# Mutating a nanobody against a transcriptional regulator

The target was a transcriptional regulator, or possibly one domain of it: MSNDLFRWRKQASADEWKRLASMAGTTVGYLNQIAYGFRRPSARKAEIIEVATRNFGAYQPVTKENLVFTIPRGKTA

The starting nanobody, numbered sequentially rather than by an antibody scheme: QLQLVESGGGLVQAGGSLRLSCTASGRLDDAGWFRQGPGKEREFVASIFGGDDFTYYADSVKGRFTISRDNAKNTLYLQMNSLKSEDTAVYYCAKSGRRLAIGESAELSFYDVWGKGTRVTVSS

This is the structural model for those sequences.
């Protein structure tokens, strides 16, 4: 099962993805690692990403709980 | 040594407007406004941060206050419109020594240089 950040990335343009990374004080590479399930963020980084998505003005925000506790899996169920 | 001096405070009637200024002796990068009302703890008002000048606002002021920065003058502004009695406080300008993320920009502990404050009183 994919995490909420993967959902968010699939809806977003490349420019929106870069803007999210900048708002969250991180990089596109780091966000990609979380979205594709190669990395779990710390609780603090997850909280910052949640706040950034809530203040972005588009798409359903992600939650820090989803980012910290979702176990990475393949793309198909 | 960086110094921050706030100005523009005063007495204003509810519904009125004020513009606060914060002049720095050096470069302002990530900066914000905080306030402390009577009998309350210091709280976040607004921040401007990052290379793209992202803004973030406390829910209580969103839509009424606007933060801006003039880099040529090393000055941070807070335009306060539709003022309410609840906005009565000493307003503080603060600066971070590093780039902040949106969540960090609202937390007092991430700011290392503070002004002495300017008093705003909103009468009903």
């Amino acid at each position: 099962m994919s995490n909420d950040l993967f959902r968010w990335r699939k809806q977003a343009s490349a420019d929106e993805w870069k803007r999210l990374a900048s708002m969250a004080g991180t990089t596109v590479g780091y966000l990609n690692q979380i979205a594709y399930g190669f990395r779990r963020p710390s609780a603090r980084k997850a909280e910052i990403i949640e706040v950034a998505t809530r203040n972005f003005g588009a798409y359903q925000p992600v939650t820090k709980e989803n980012l910290v506790f979702t176990i990475p899996r393949g793309k198909t169920a | 040594q960086l110094q921050l001096v706030e100005s523009g405070g005063g007495l204003v009637q509810a519904g009125g407007s004020l513009r606060l200024s914060c002049t720095a002796s050096g470069r302002l990068d990530d900066a914000g406004w905080f306030r402390q009302g009577p009998g309350k703890e210091r709280e976040f008002v607004a921040s401007i941060f990052g290379g793209d000048d992202f803004t973030y606002y406390a829910d209580s002021v969103k839509g009424r206050f606007t933060i801006s920065r003039d880099n040529a003058k090393n000055t941070l502004y807070l335009q306060m419109n539709s003022l309410k009695s609840e906005d009565t406080a000493v307003y503080y300008c603060a600066k971070s020594g590093r780039r902040l993320a949106i969540g960090e920009s609202a937390e007092l502990s991430f700011y290392d240089v503070w002004g002495k404050g300017t008093r705003v009183t909103v009468s009903s």

All structures and binding changes described here are computational predictions, not experimental observations.

## Trial 1: F49Y

The F49Y form of the binder was predicted to grip the target less tightly than the starting design. Binder F49, in the second binding loop (CDR2), had grazed target M23, whereas the tyrosine variant could not be placed reliably on the target. Tyrosine adds only a hydroxyl, so a polar group may have been unwelcome beside the greasy methionine. The starting design remained the running best.

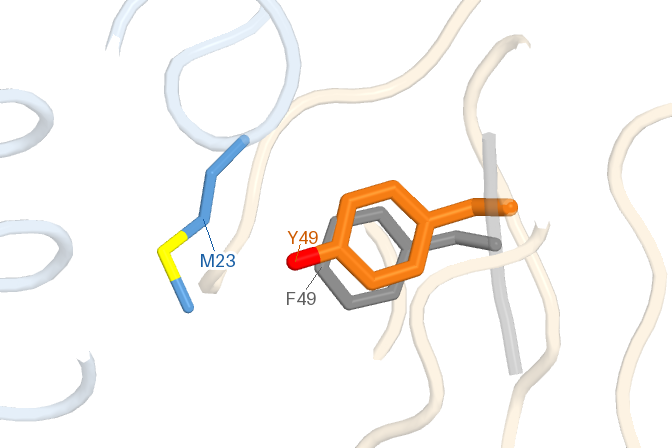
F49Y near target M23, with the old side chain in gray, the new one in orange and the target in blue. Throughout, dashed lines are the polar contacts of just the one model drawn; the text counts only contacts that most of the models share.

## Trial 2: Y56D

Modeling suggested that Y56D greatly loosened binding compared with the running best. At the far edge of CDR2, binder Y56 had rested against N55 on a target helix. With aspartate there, no dependable bound arrangement emerged. Trading a broad ring for a short, charged side chain probably removed useful packing surface, and the tyrosine stayed.

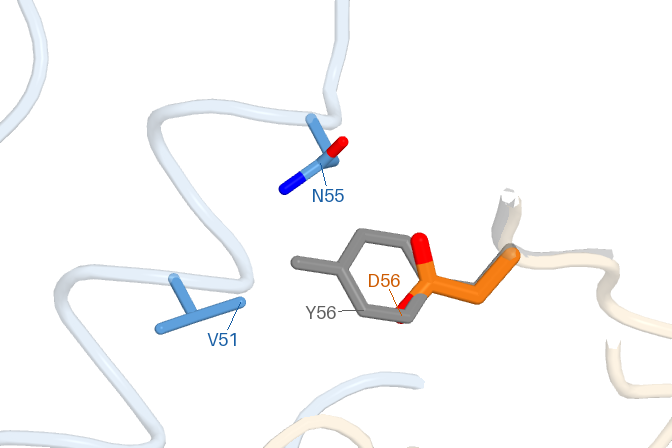
Y56D laid onto the earlier design's pose, with target V51 and N55.

## Trial 3: G103I

In the G103I variant, predicted recognition of the target improved over the running best. Binder G103, in the third binding loop (CDR3), had only brushed target R44. Isoleucine reached a helical patch formed by target E47, I48 and V51.

A branched hydrocarbon suits the two nonpolar residues there and can also lie along the carbon stem of the glutamate. That packing apparently outweighed the loss of a salt bridge between binder E107 and target R44. G103I was carried forward.

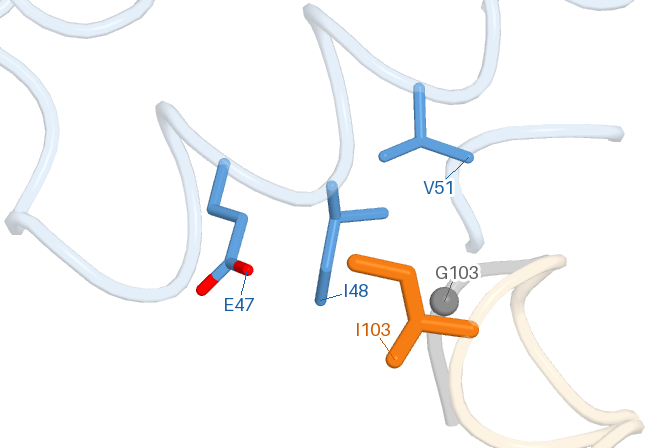
G103I with target E47, I48 and V51.

## Trial 4: E104G and L108P

The predicted effect of E104G with L108P was much weaker binding. Neither CDR3 residue had made a lasting contact with the target, yet the variant had no clear binding position, so lost contacts do not explain the result. Glycine frees the backbone and proline restricts it, and either could have disturbed the loop's shape. Both mutations were dropped.

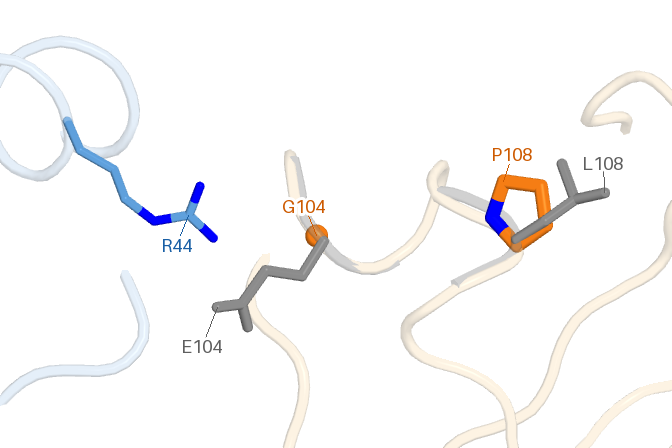
E104G and L108P laid onto the earlier design's pose, with target R44.

## Trial 5: D52V

Calculations indicated that D52V strongly disfavored complex formation. Binder D52, in CDR2, had no consistent partner on the target at this stage, and the valine variant gave no trustworthy complex. The contacts offer no explanation, although aspartate often fits tight turns that accommodate a branched, nonpolar valine poorly. D52 was retained.

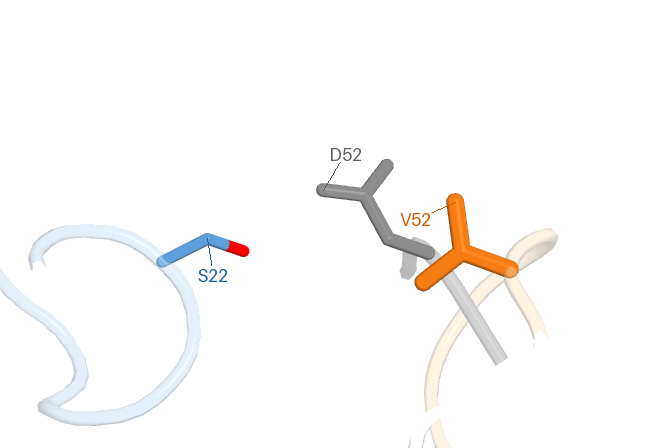
D52V laid onto the earlier design's pose, with target S22.

## Trial 6: G50A

For the G50A variant, computed binding was far weaker than that of the running best. Binder G50 had not engaged the target steadily, but adding a single methyl group left the binder's placement uncertain. This part of CDR2 may need backbone angles that favor glycine, or it may have no room for a side chain. The glycine stayed.

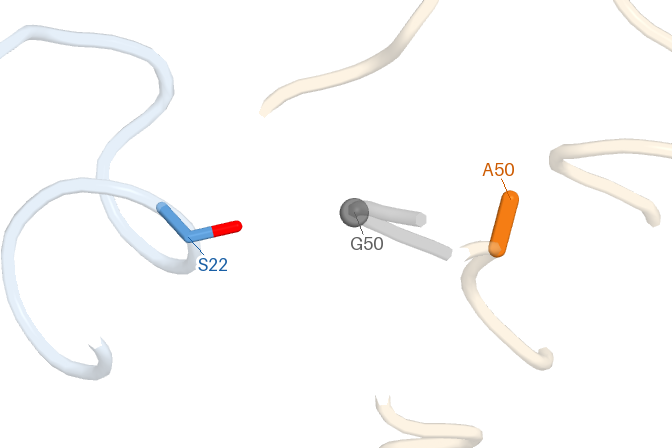
G50A laid onto the earlier design's pose, with target S22.

## Trial 7: I103F and F110D

The binder carrying I103F and F110D was predicted to hold the target much less tightly. Binder I103 had nestled against target E47, I48 and V51, while binder F110, late in CDR3, had no stable target contact. The double mutant did not settle convincingly on the target.

A rigid ring at 103 may have been too bulky, or a charge at 110 may have undermined the loop's own packing. The trial could not separate these possibilities, and neither mutation was kept.

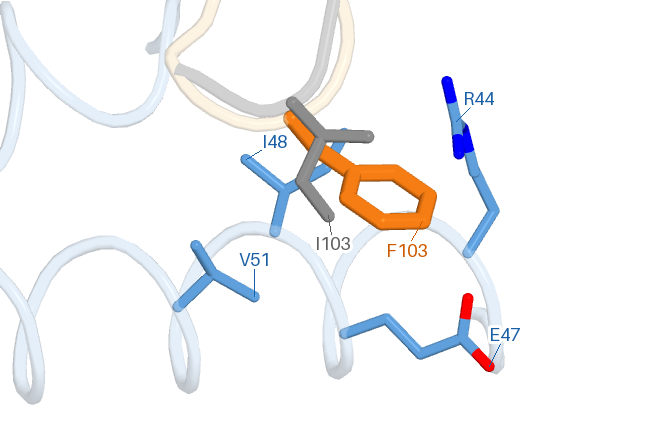
I103F with target R44, E47, I48 and V51.

## Trial 8: A101T

The modeled complex suggested that A101T left binding about the same as in the running best. Binder A101, in CDR3, had skimmed target M23, A24 and G25, where a helix gives way to a loop. Threonine sat more firmly against target A24. There seemed to be room for a larger side chain, but this one brought no clear benefit and was not adopted.

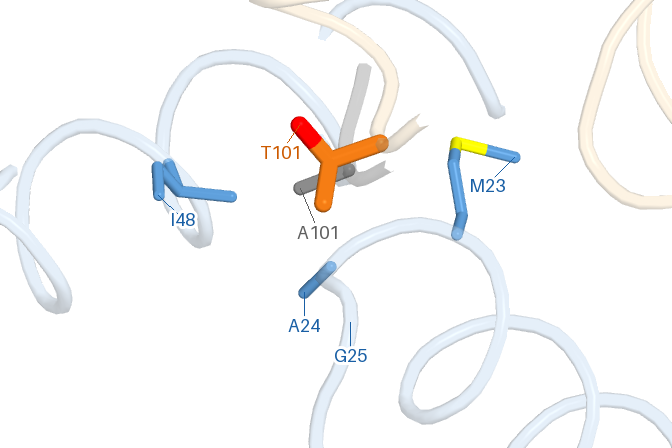
A101T with target M23, A24, G25 and I48.

## Trial 9: I102L

In the I102L variant, predicted recognition of the target was far poorer than in the running best. Binder I102 had tied CDR3 to two target helices, forming a backbone-to-backbone hydrogen bond with M23 and pressing against M23, V51, A52 and N55. With leucine, no reliable complex was found.

The two side chains are equal in size but branch at different carbons, which suggests that this site was sensitive to shape as well as greasiness. Isoleucine was retained.

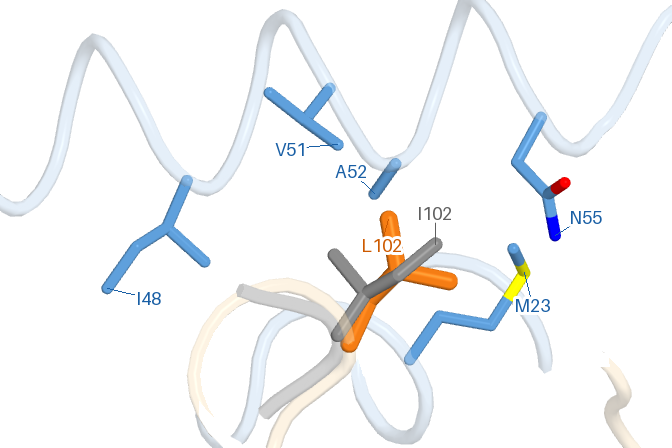
I102L with target M23, I48, V51, A52 and N55.

## Trial 10: D29T and G51P

The expected effect of D29T with G51P was much stronger binding. Binder position 29, in the first binding loop (CDR1), had no persistent target contact before or after. In CDR2, G51 had none either, and its proline replacement only grazed target S22.

So little new contact hardly explains so large a gain. Proline may have stiffened the loop in a shape suited to binding, or removing the charge at 29 may have helped indirectly. Neither mutation was tested alone, and both entered the running best.

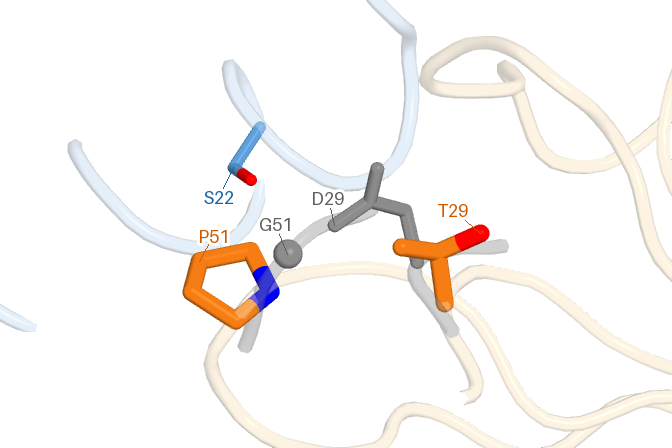
G51P and D29T with target S22.

## Trial 11: A101N and E107K

Calculations indicated that A101N with E107K favored complex formation. Binder A101 had made only glancing contact with target M23, A24, G25 and I48, whereas asparagine packed against A24 and I48. Farther along CDR3, binder E107 had regained its salt bridge with target R44 in the running best, and lysine gave this up without finding another steady partner. Elsewhere, binder Y56 picked up packing against target N55.

Asparagine may have filled the space between the target helices better, although the gain cannot be assigned to either mutation alone. The salt bridge again appeared dispensable. Both mutations were carried forward.

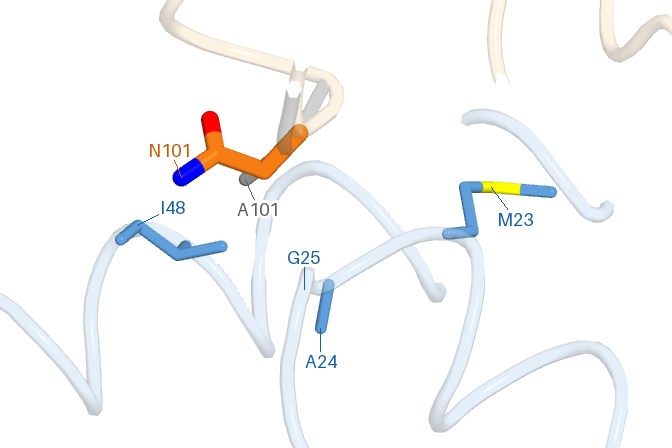
A101N with target M23, A24, G25 and I48.

## Trial 12: I102L and I103L

For the variant combining I102L and I103L, computed binding was far weaker than that of the running best. Binder L102 kept the backbone hydrogen bond to target M23 and still lay against M23, V51, A52 and N55. Binder L103 likewise met target E47, I48 and V51, just as isoleucine had.

The unchanged partners leave the drop unexplained, though touching the same residues need not mean fitting them equally well. I102L had already fared badly alone, making it a plausible contributor. Both isoleucines stayed.

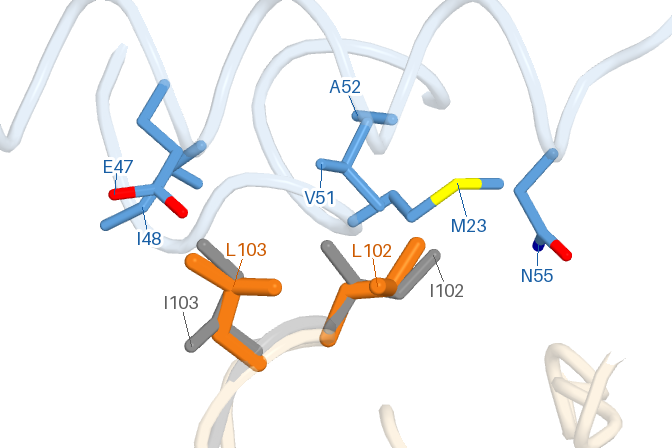
I102L and I103L with target M23, E47, I48, V51, A52 and N55.

## Trial 13: D52Q and F54E

The binder with D52Q and F54E was predicted to grip the target about as tightly as the running best. In that design, binder D52 formed a salt bridge with target R19, and its CDR2 neighbor F54 lay across target R19, S22 and M23.

Glutamine at 52 lost the bridge but packed against target S22 and made a backbone hydrogen bond with it. Glutamate at 54 took over the bridge to target R19 while still contacting R19 and M23. The negative charge had in effect moved along the loop, and gains may have balanced losses. The running best was unchanged.

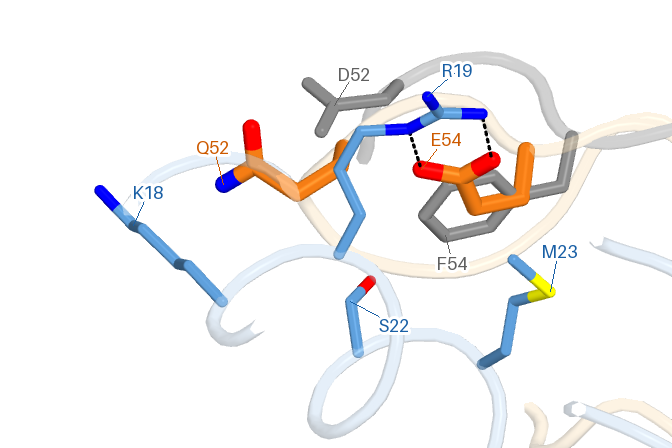
F54E and D52Q with target K18, R19, S22 and M23.

## Trial 14: P51S and N101T

The modeled complex suggested that P51S with N101T loosened binding. Serine at binder position 51 brushed target S22 much as proline had, but threonine at 101 lost asparagine's packing against target A24 and I48. Next door, binder I102 lost both its backbone hydrogen bond to target M23 and its contact with target A52.

A new hydrogen bond from binder D52 to target S22 evidently did not compensate. A shifted CDR3, a more flexible CDR2 or both could have been responsible, and neither mutation was kept.

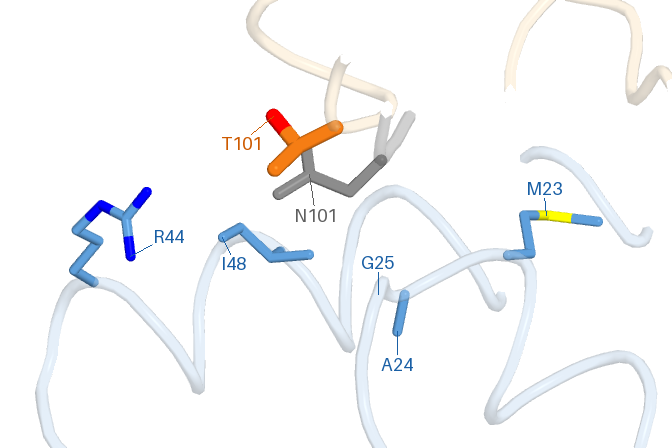
N101T with target M23, A24, G25, R44 and I48.

## Trial 15: F49W and I102Y

With F49W and I102Y, predicted recognition of the target was much poorer than in the running best. Binder F49 and I102 had both leaned on target M23, with I102 also reaching target V51, A52 and N55. Once both were enlarged, the binder could no longer be positioned with confidence.

Crowding around the methionine is a reasonable guess, especially as subtler changes at each position had also done poorly. The pair was discarded.

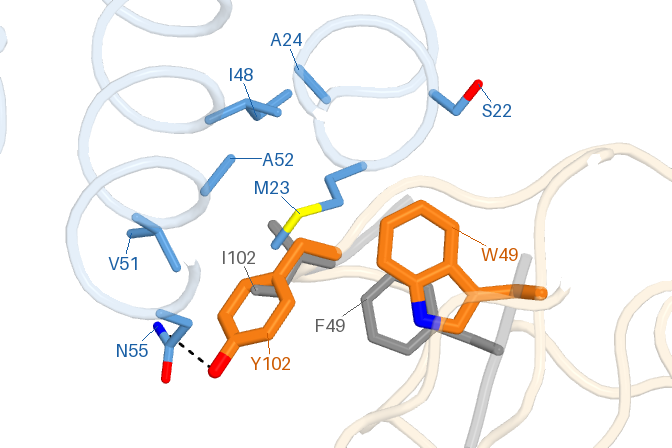
I102Y and F49W with target S22, M23, A24, I48, V51, A52 and N55.

## Trial 16: D52E and F54W

The predicted effect of D52E with F54W was weaker binding. Binder E52 preserved the salt bridge to target R19 and added packing against it. Binder W54 still met target R19 and M23, but exchanged packing on S22 for contact with target F56.

These new contacts do not account for the decline. The longer acid may have been costlier to hold still, or the larger ring may have fitted awkwardly. The binder kept D52 and F54.

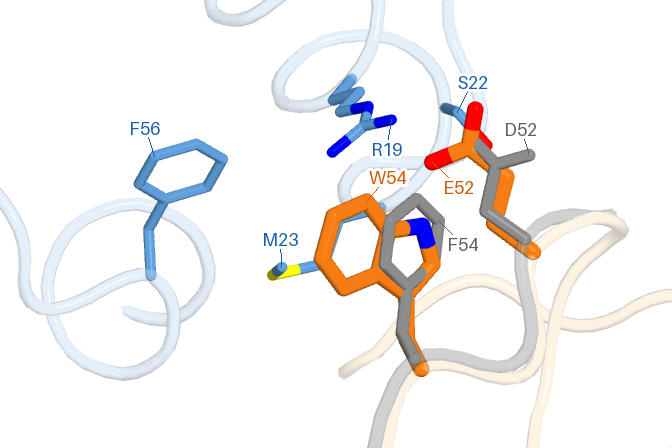
F54W and D52E with target R19, S22, M23 and F56.

## Trial 17: F54W and I103L

Calculations indicated that F54W with I103L disfavored complex formation. Where binder F54 had covered target R19, S22 and M23, tryptophan lay against target R19, M23 and F56 and hydrogen-bonded to S22. Binder D52 also gained a hydrogen bond to that serine, and binder L103 retained contact with target E47, I48 and V51.

The contacts gave no obvious reason for the loss. Each mutation had appeared in another unfavorable pair, but neither was isolated, so either could have fitted less well. Neither was carried forward.

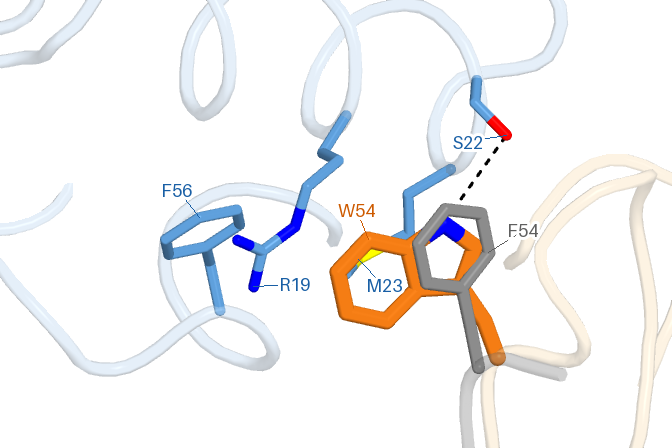
F54W with target R19, S22, M23 and F56.

## The overall best: D29T, G51P, A101N, G103I and E107K

The design from trial 11 ranked best overall and was predicted to bind far better than the starting nanobody.

Its sequence: QLQLVESGGGLVQAGGSLRLSCTASGRLTDAGWFRQGPGKEREFVASIFGPDDFTYYADSVKGRFTISRDNAKNTLYLQMNSLKSEDTAVYYCAKSGRRLNIIESAKLSFYDVWGKGTRVTVSS

Its interface was modeled with confidence. Binder F49, D52 and F54 met the target helix bearing R19, S22 and M23. Binder T55 made a backbone hydrogen bond with target N55, and binder Y56 rested on target V51 and N55. Binder N101, I102 and I103 together spanned the two helices.

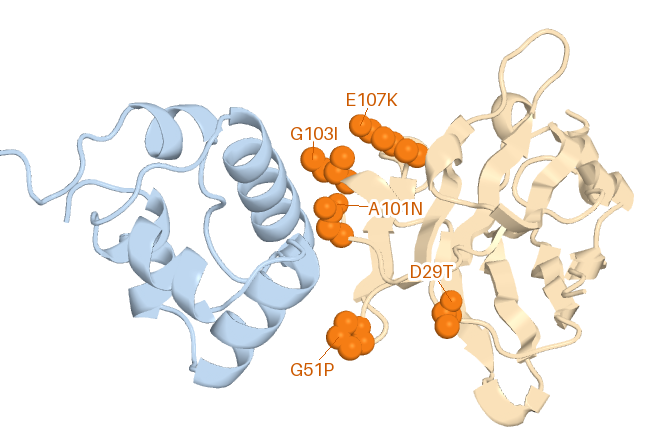
The whole final complex, with the target in pale blue, the binder in pale orange and the side chains that differ from the start as orange spheres.

## What this target wants from a binder

The predictions favor closely fitted nonpolar side chains against target M23, I48, V51 and A52. At the center is isoleucine at binder position 102, with its backbone hydrogen bond to target M23. A second isoleucine at 103 extends the packing, while phenylalanine at 49 and tyrosine at 56 support it from CDR2. Asparagine at 101 appears to suit target A24 and I48, although its gain came together with E107K.

Near target R19, the predictions allow some choice: aspartate at binder position 52 with phenylalanine at 54 did about as well as glutamine with glutamate, and both pairs supplied a salt bridge. The bridge to target R44 appears optional. Residues with little direct contact also matter, with the models favoring glycine at binder position 50 and the combination of proline at 51 and threonine at 29.

In the binder, the predictions argue against leucine at 102, tyrosine at 49, alanine at 50, valine at 52 and aspartate at 56. Paired mutations give less direct grounds for avoiding bulkier aromatics at 49, 54, 102 and 103, leucine at 103, and glycine, proline or aspartate at 104, 108 and 110, respectively. Overall, they suggest that side-chain fit and loop shape matter more to this target than simply adding contacts.